A tyrosine on the surface of the target, a zinc dependent phospholipase C from Peptostreptococcus, touches both interface helices of the starting design, a 90-residue minibinder. All structures and outcomes here come from model predictions, and none from experiment.

Target sequence: MMMKTHIIIANSLIEHTDSNKRFLIDDKNFIYGNVKPDIISKYKLKKHYMDESYEMILKKIDFLKRLDLDKMEKIFTKKEFSQEIGVICHFLADFFCVAHSERWEFKHSMIIHIKYEKGLTKVAEDFNIKNNRIQYLDDINSFIETLYGEYKTNGNFEVNDLKFSTYICNTVTNYILENILNNTIKSHSVA

Starting binder sequence: SLREERRYLRQVEKMYRRMSRLKRTVERELRKVDEDGGDSDETREIREELEDLLIYVEYELEELEVAIDFLKAVIAAEAADDDDDDDDDN

A model of the two together, with the target as the first chain:
Amino acid sequence: MMMKTHIIIANSLIEHTDSNKRFLIDDKNFIYGNVKPDIISKYKLKKHYMDESYEMILKKIDFLKRLDLDKMEKIFTKKEFSQEIGVICHFLADFFCVAHSERWEFKHSMIIHIKYEKGLTKVAEDFNIKNNRIQYLDDINSFIETLYGEYKTNGNFEVNDLKFSTYICNTVTNYILENILNNTIKSHSVA
Amino acid sequence: SLREERRYLRQVEKMYRRMSRLKRTVERELRKVDEDGGDSDETREIREELEDLLIYVEYELEELEVAIDFLKAVIAAEAADDDDDDDDDN
């Protein structure tokens, strides 16, 4: 997925995140997190850059969602936290992109891959799908696996990629932020 | 860190300059093919290869421009957040 497409998806999330959660996110650093993995990896700017696997992303989600506000402020600046959320969104968006998930074996199809990604960016510029239903989730792993199953059955075209990528990024971000706020409430209520 | 982002910016800008030179070379070779061109299968294959290379180069330049813009923005924001001096002991 092109960096421009990641930026469009990131801006869509910023526009649709409730103000009671949005105060935890710095917009520019969140958007930078959405493109940073491509910048570092694609141009080999860091010798020891680790490959971000699906399991590593799940561990990052689990770690972040277990924080409360007190722990979060000890571990992260707001900018650092916003970049971490952006990195998670970057990899989830690529996971729900047909050019990345199904075309790894087509080496001589580089031009077809480029044309698809350029077309995806053009569709994304006109794309205005609102995620009307952000729900509280108990089991993020089961949710992502079920959603990926639906994605694979719905056919391969640009609107499908954008629909699922936007939905997963928005849902996971809200899942993390809602859990942090709930953990903070429980921490102050039980004591 | 600010030092790392400045280093990344320099390396990405170097890549941009290299790719820009390659674009100009590919465009020049395409003009030669169009000026001298017959409709032979050989000429058609050369044109197609150059056109594919141009598509790749233009794609890379678009991505490099985004990377440069974001690295510059991050550097500017981090520089503004520093009070005065990070004392440079050198």

That tyrosine is the target's Tyr43. Binder helix 1 lies against it and the neighboring Ile40 and Leu45, while helix 2 runs from the target's Ile111 past Met3 to Tyr32 and Lys79. Each variant changes only the binder and is compared with the reference, the best design so far.

## Variant 1: positions 11, 52, 59, 63

The changes are glutamine 11 to lysine, aspartate 52 to glutamate, tyrosine 59 to phenylalanine and glutamate 63 to aspartate. On the target, Gln11 touches Leu45, Asp52 touches Ile111, Tyr59 hydrogen-bonds to Glu117, and Glu63 engages Met2, the Met3 backbone and Lys42.

The variant comes out behind in the prediction. Lys11 finds no steady partner, Phe59 lacks the bonding hydroxyl, and the shorter Asp63 keeps its salt bridge but loses the backbone bond. Any of these losses could contribute.

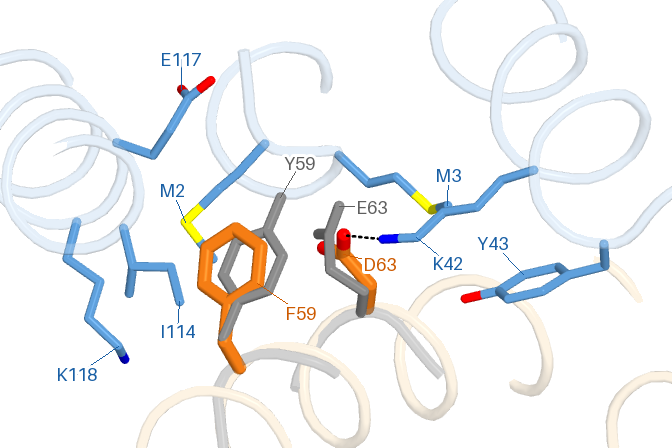
Tyrosine 59 to phenylalanine and glutamate 63 to aspartate near target Met3, Lys42 and Glu117, with old side chains gray, new ones orange and target residues blue. Here and below, any dashes link polar atoms that lie close in one sampled model; some don't hold up in repeat predictions, and the text doesn't count them.

## Variant 2: position 52

Aspartate 52 to asparagine removes a charge that rests against target Ile111. Predicted affinity holds about level, and the reference stays. Asn52 makes the same contact, so the charge seems unimportant here.

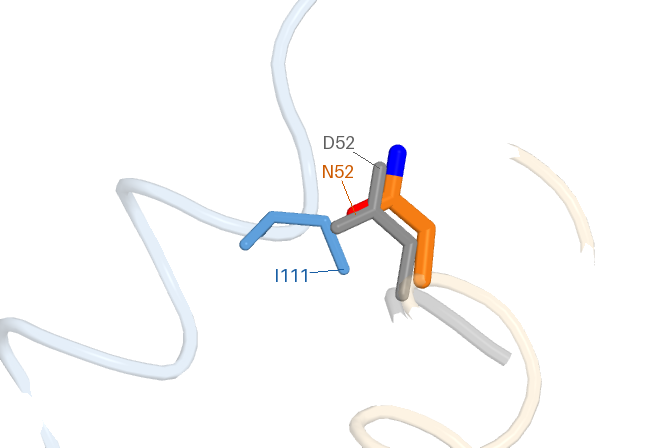
Aspartate 52 to asparagine beside target Ile111.

## Variant 3: positions 11, 62, 63, 81

This variant combines glutamine 11 to alanine, glutamate 62 to phenylalanine, glutamate 63 to valine and aspartate 81 to asparagine. Gln11 touches target Leu45, and the acids pair with target Lys118, Lys42 and Lys79, respectively.

Predicted affinity falls sharply, and the binder cannot be placed reliably. Removing these salt bridges together with Glu63's backbone bond is a plausible cause.

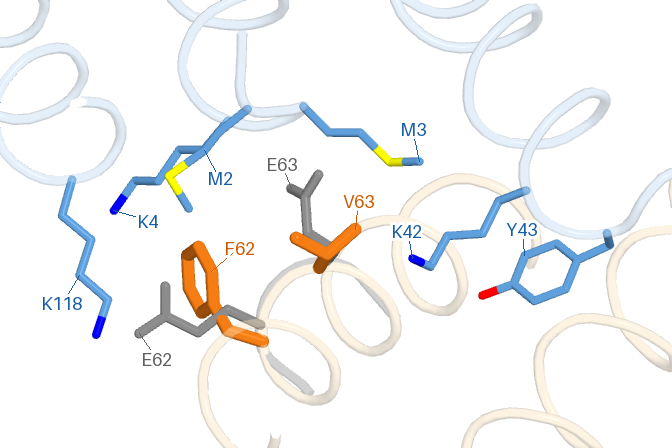
Glutamate 63 to valine and glutamate 62 to phenylalanine near target Met3, Lys42 and Lys118.

## Variant 4: positions 52, 60

Aspartate 52 to glycine accompanies glutamate 60 to lysine. Asp52 lies on target Ile111, and Glu60 pairs with target Lys42.

The changes are predicted to destabilize the complex. Gly52 only grazes the target, Lys60 has no lasting contact, and binder Leu64 leaves target Tyr43. Reversing the charge beside Lys42 probably hurts, though glycine may also weaken the helix.

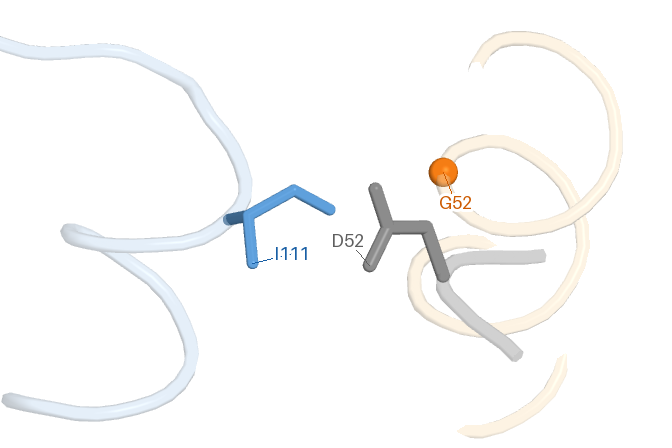
Aspartate 52 to glycine beside target Ile111.

## Variant 5: positions 59, 74

Here the changes are tyrosine 59 to tryptophan and valine 74 to methionine. Tyr59 lies against target Met2, Ile114 and Lys118 and bonds to Glu117, while Val74 touches target Tyr32.

By the score, the two designs are about even, so the reference stays. Trp59 loses the hydrogen bond but reaches target Lys42, and Met74 adds target Lys28. Extra packing may offset the missing bond.

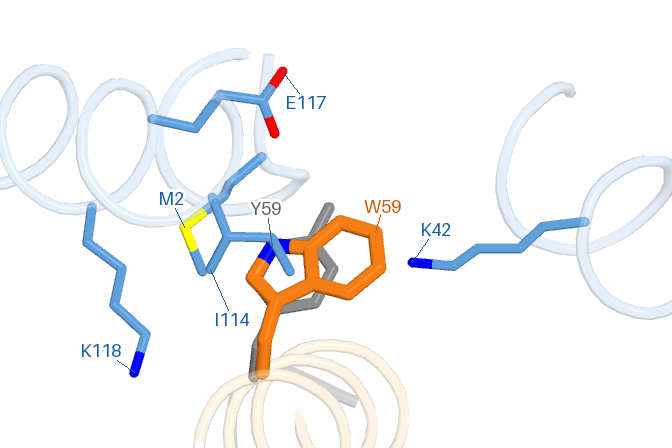
Tyrosine 59 to tryptophan among target Met2, Lys42, Ile114 and Glu117.

## Variant 6: position 59

Tyrosine 59 to leucine replaces the ring that meets target Met2, Ile114, Glu117 and Lys118. The change is predicted to diminish binding. Leu59 keeps these neighbors except Glu117. Since tryptophan appears tolerated without that bond, a broad aromatic surface may matter as well as the hydroxyl.

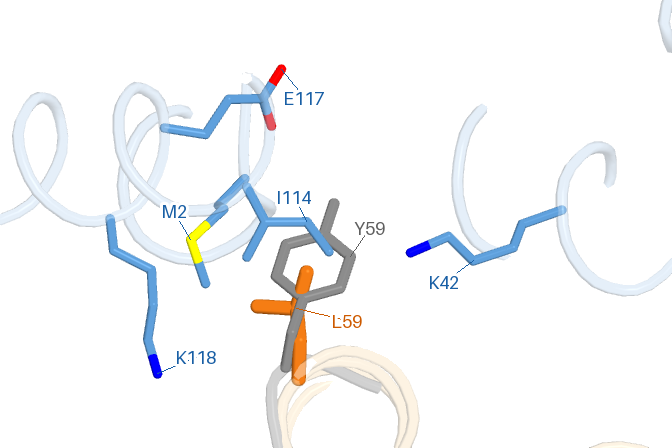
Tyrosine 59 to leucine near target Met2, Ile114 and Glu117.

## Variant 7: positions 56, 66

Tyrosine 56 to phenylalanine is paired with valine 66 to threonine. Tyr56 covers target Met110 and Ile114, and Val66 meets target Met3 and Lys4.

Predicted binding is essentially unchanged, and neither change is kept. Both new residues retain those partners, although binder Phe70 loses target Ile7. Shape seems to count for more than a hydroxyl at these positions.

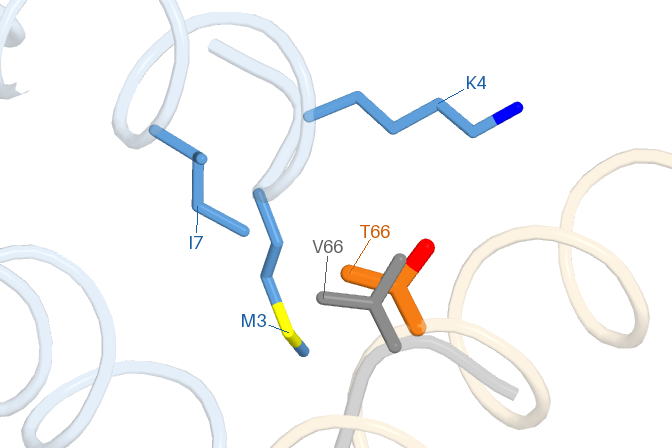
Valine 66 to threonine near target Met3, Lys4 and Ile7.

## Variant 8: positions 15, 71

The changes are methionine 15 to lysine and leucine 71 to isoleucine. Met15 rests on target Tyr43, while Leu71 only brushes target Tyr32 and Ile39.

The variant is inferior by the score. Ile71 settles against Ile39, but Lys15 and binder Leu64 both lose Tyr43, and binder Glu60 loses its salt bridge. A charge probably suits the tyrosine's nonpolar surroundings poorly.

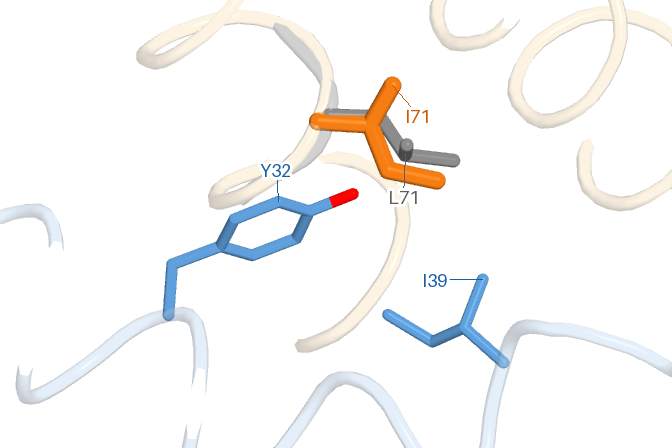
Leucine 71 to isoleucine beside target Tyr32 and Ile39.

## Variant 9: positions 55, 62, 70, 74

Helix 2 takes isoleucine 55 to arginine, glutamate 62 to threonine, phenylalanine 70 to leucine and valine 74 to isoleucine. On the target, Ile55 touches Ile111, Glu62 pairs with Lys118, Phe70 contacts Ile7, Ile31, Tyr32 and Val35, and Val74 touches Tyr32.

Predicted affinity rises, and this becomes the reference. Arg55 and Thr62 make only glancing contact. Leu70 keeps Ile7 and Val35, Ile74 extends to target Lys28 and Asn29, and binder Glu5 and Leu71 now pack against Tyr32. A smaller residue at 70 may let its neighbors close around Tyr32, but no change is isolated.

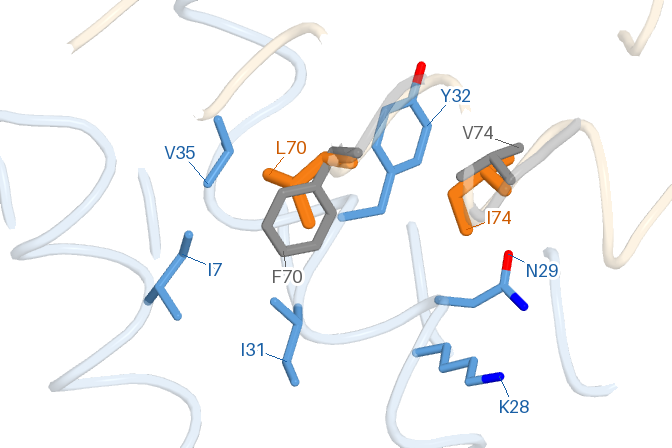
Phenylalanine 70 to leucine and valine 74 to isoleucine near target Ile7, Lys28, Tyr32 and Val35.

## Variant 10: position 63

Glutamate 63 to arginine alters the residue that touches target Met2 and Met3 and bonds to the Met3 backbone. The variant comes out far behind in the prediction, with no trustworthy binding arrangement. Arginine cannot accept a hydrogen bond as a carboxylate does, and it likely brings unwelcome bulk and positive charge near target Lys4 and Lys42.

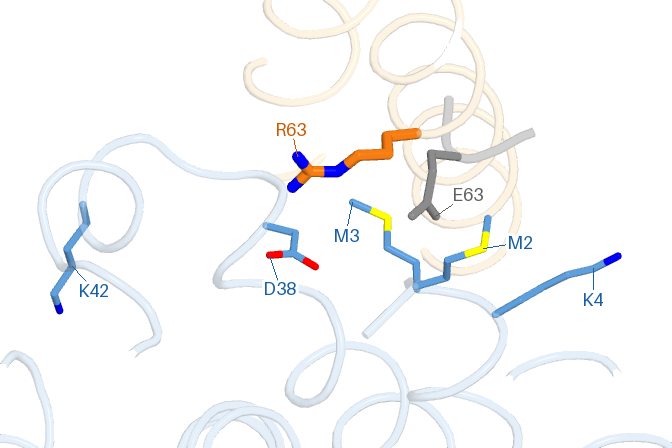
Glutamate 63 to arginine near target Met3, Lys4, Asp38 and Lys42.

## Variant 11: position 8

Tyrosine 8 to isoleucine changes a helix 1 residue lying on target Ile40. Predicted affinity falls. Ile8 touches target Leu45 instead, while binder Glu5 loses its hydrogen bond and packing with target Tyr32. The tyrosine may help seat this end of the helix.

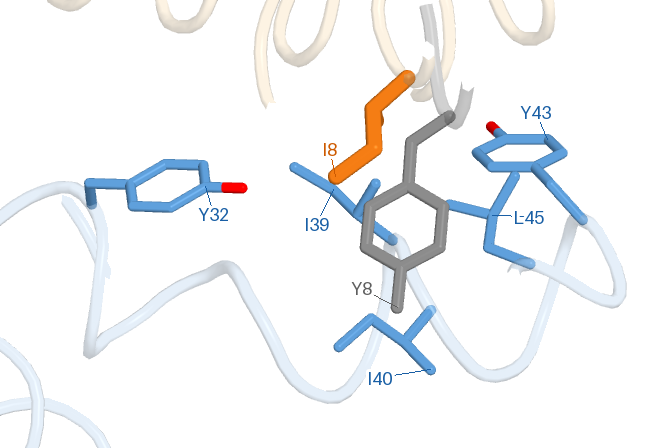
Tyrosine 8 to isoleucine near target Tyr32, Ile40 and Leu45.

## Variant 12: position 77

Alanine 77 to aspartate puts an acid where a methyl group hardly reaches target Lys79. The change is predicted to stabilize the complex and joins the reference. Asp77 forms a salt bridge with Lys79, hydrogen-bonds to target Asn29 and lies against target Lys28. These gains apparently outweigh the like charge of target Asp26 nearby.

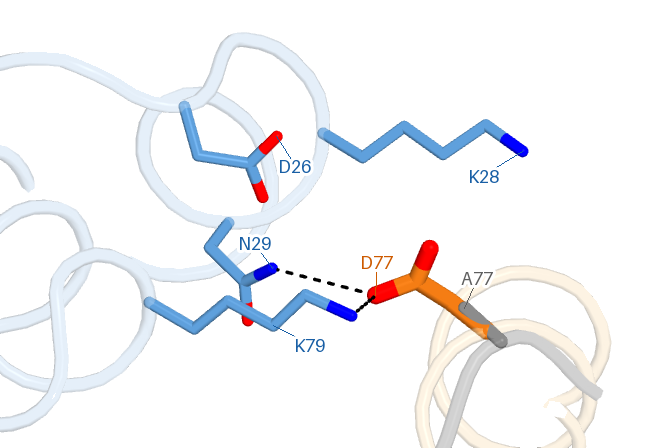
Alanine 77 to aspartate among target Asp26, Lys28, Asn29 and Lys79.

## Variant 13: positions 4, 8, 11, 56

This variant carries glutamate 4 to glutamine, tyrosine 8 to leucine, glutamine 11 to asparagine and tyrosine 56 to phenylalanine. On the target, Glu4 pairs with Lys46, Tyr8 covers Ile40 and Leu45, Gln11 touches Leu45, and Tyr56 meets Met110 and Ile114.

By the score, it is inferior. Asn11 gains a bond to the target's Tyr43 backbone and Phe56 keeps its partners, but Gln4 disengages and Leu8 shifts to target Ile39. Binder Arg7 and Glu60 also lose polar contacts. Helix 1 is the likelier source of the decline, since Phe56 appeared tolerated earlier.

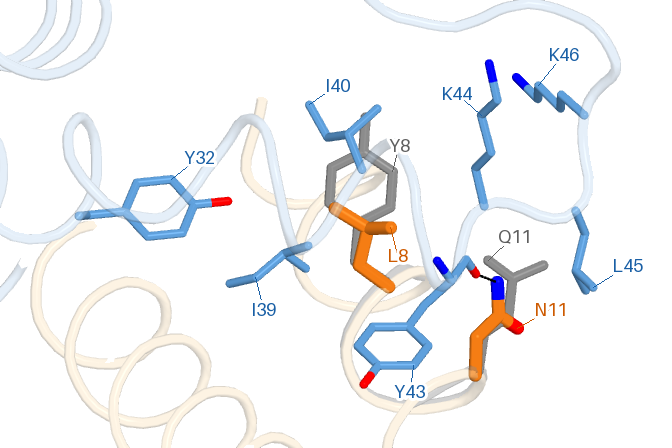
Tyrosine 8 to leucine and glutamine 11 to asparagine near target Ile39, Ile40, Tyr43 and Leu45.

## Variant 14: positions 11, 59, 63, 74

The changes are glutamine 11 to leucine, tyrosine 59 to asparagine, glutamate 63 to valine and isoleucine 74 to lysine. Their respective target partners include Leu45, Glu117, Met3 and Tyr32.

Together they are predicted to diminish binding greatly, and no dependable complex emerges. Losing Glu63 is a feature shared with variants 3 and 10, although the other changes may contribute.

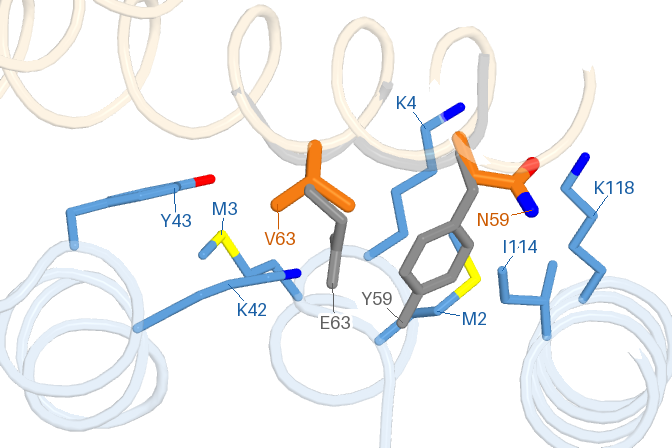
Glutamate 63 to valine and tyrosine 59 to asparagine near target Met3, Lys42 and Ile114, with the variant laid onto the earlier design's pose.

## Variant 15: positions 59, 62

Tyrosine 59 to glutamine comes with threonine 62 to tyrosine. Tyr59 packs around target Ile114 and bonds to Glu117, while Thr62 skims target Met2 and Lys4.

The pair comes out behind in the prediction. Tyr62 makes fuller contact with both partners, but Gln59 scarcely reaches the target. A ring at 62 seemingly cannot replace the one at 59.

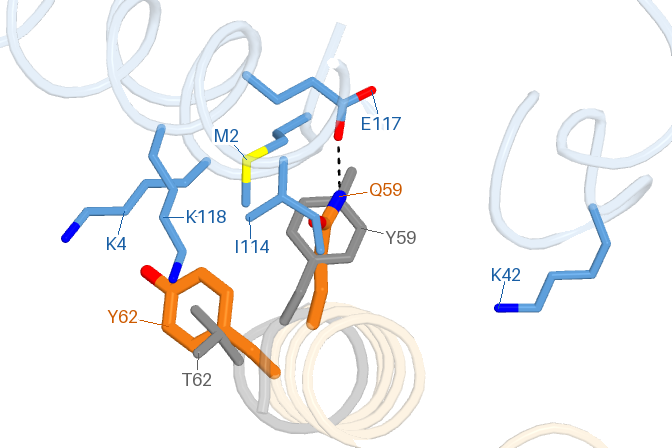
Tyrosine 59 to glutamine and threonine 62 to tyrosine near target Met2, Lys4, Ile114 and Glu117.

## Variant 16: positions 8, 56

This variant combines tyrosine 8 to isoleucine with tyrosine 56 to lysine. Tyr8 covers target Ile40 and Leu45, and Tyr56 covers target Met110 and Ile114.

Predicted affinity drops. Lys56 keeps its neighbors and adds target Ile111, but Ile8 moves to target Tyr43, and binder Glu4, Glu5 and Arg7 lose contacts. Ile8 was already unfavorable alone, so the effect of Lys56 is unclear.

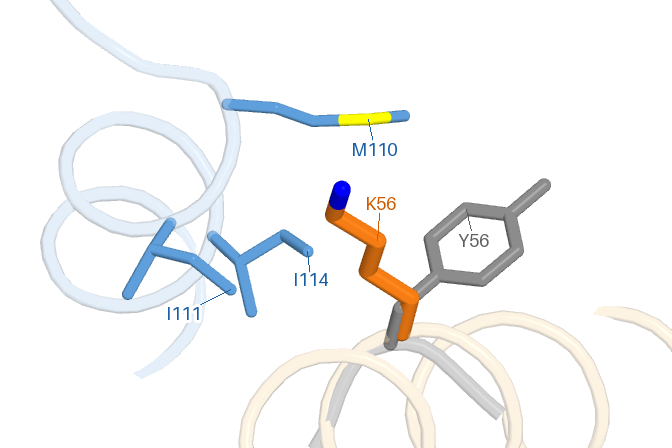
Tyrosine 56 to lysine beside target Met110, Ile111 and Ile114.

## Variant 17: positions 55, 70

Arginine 55 to isoleucine restores the starting residue, alongside leucine 70 to valine. Arg55 only grazes target Ile111 and Lys118, while Leu70 touches target Ile7 and Val35.

The changes are predicted to boost binding, and both enter the reference. Ile55 packs against Ile111 again and Val70 trades Ile7 for target Tyr32, although binder Glu4 loses its salt bridge. A better nonpolar fit at either position could explain the gain.

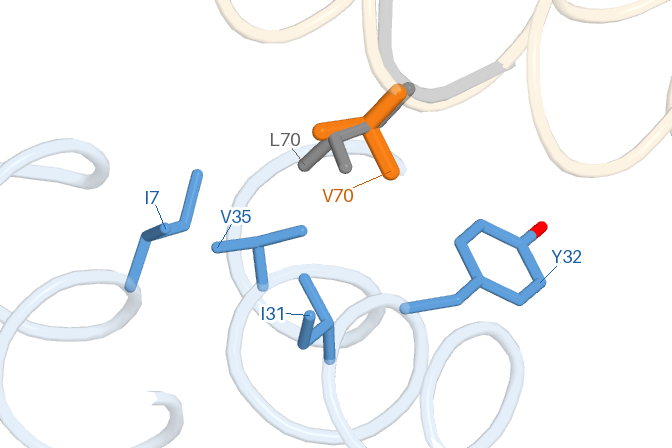
Leucine 70 to valine among target Ile7, Ile31, Tyr32 and Val35.

## Variant 18: positions 7, 8

The changes are arginine 7 to alanine and tyrosine 8 to arginine. Arg7 bonds to the backbone of target Leu45, and Tyr8 lies on target Ile40 and Leu45.

The variant is predicted to destabilize the complex. Ala7 cannot make that bond, and Arg8, though it bonds to target Tyr32, sits near the positive target Lys36. Binder Met15 and Glu63 also lose contacts. The missing bond and the repulsion may both contribute.

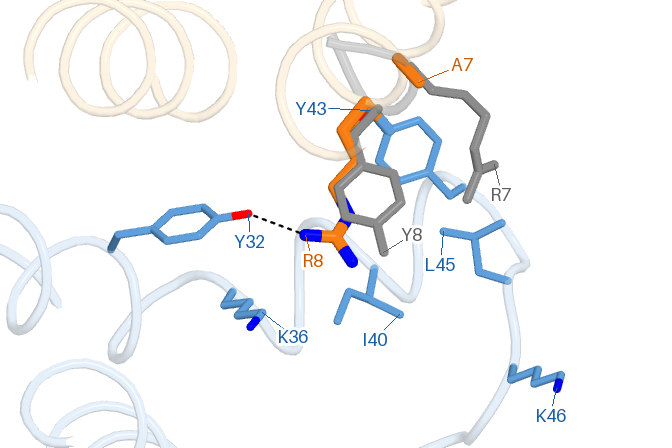
Tyrosine 8 to arginine and arginine 7 to alanine near target Tyr32, Lys36, Ile40 and Leu45.

## What the predictions favor

Variant 17 is the best design overall, far ahead of the start in the prediction and with a confidently modelled interface. It differs from the start by Thr62, Val70, Ile74 and Asp77.

Final binder sequence: SLREERRYLRQVEKMYRRMSRLKRTVERELRKVDEDGGDSDETREIREELEDLLIYVEYELTELEVAIDVLKAIIADEAADDDDDDDDDN

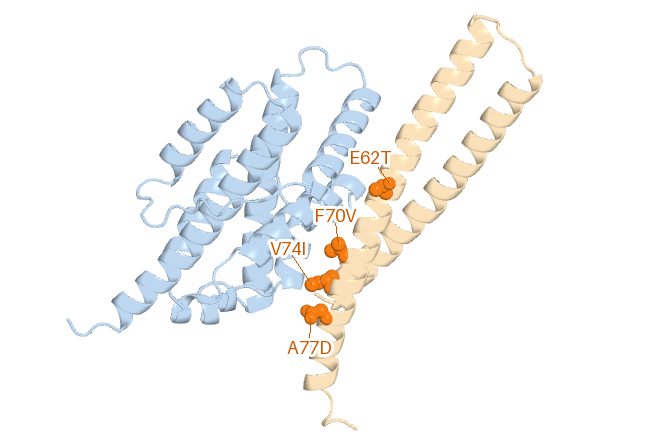
The final complex, with the target pale blue, the binder pale orange and side chains that differ from the start as orange spheres.

On helix 2, the predictions favor acids facing the target's lysines: Glu63 for Lys42 and the Met3 backbone, Glu60 for Lys42, and Asp77 and Asp81 for Lys79. The evidence is most direct at 63 and 77. They also favor a large aromatic at 59, with tyrosine able to bond to target Glu117. The best design uses branched nonpolar residues at 55 for target Ile111 and at 70, 71 and 74 around target Tyr32, though their separate contributions are unresolved.

On helix 1, the predictions favor Tyr8 against target Ile40 and Leu45 and, less certainly, Arg7 at the Leu45 backbone and Met15 on target Tyr43. Conservative changes appear tolerated at binder positions 52, 56 and 66. They argue against replacing Glu63, putting positive charge at 60 or 15, or giving up the tyrosines at 8 and 59 for smaller side chains.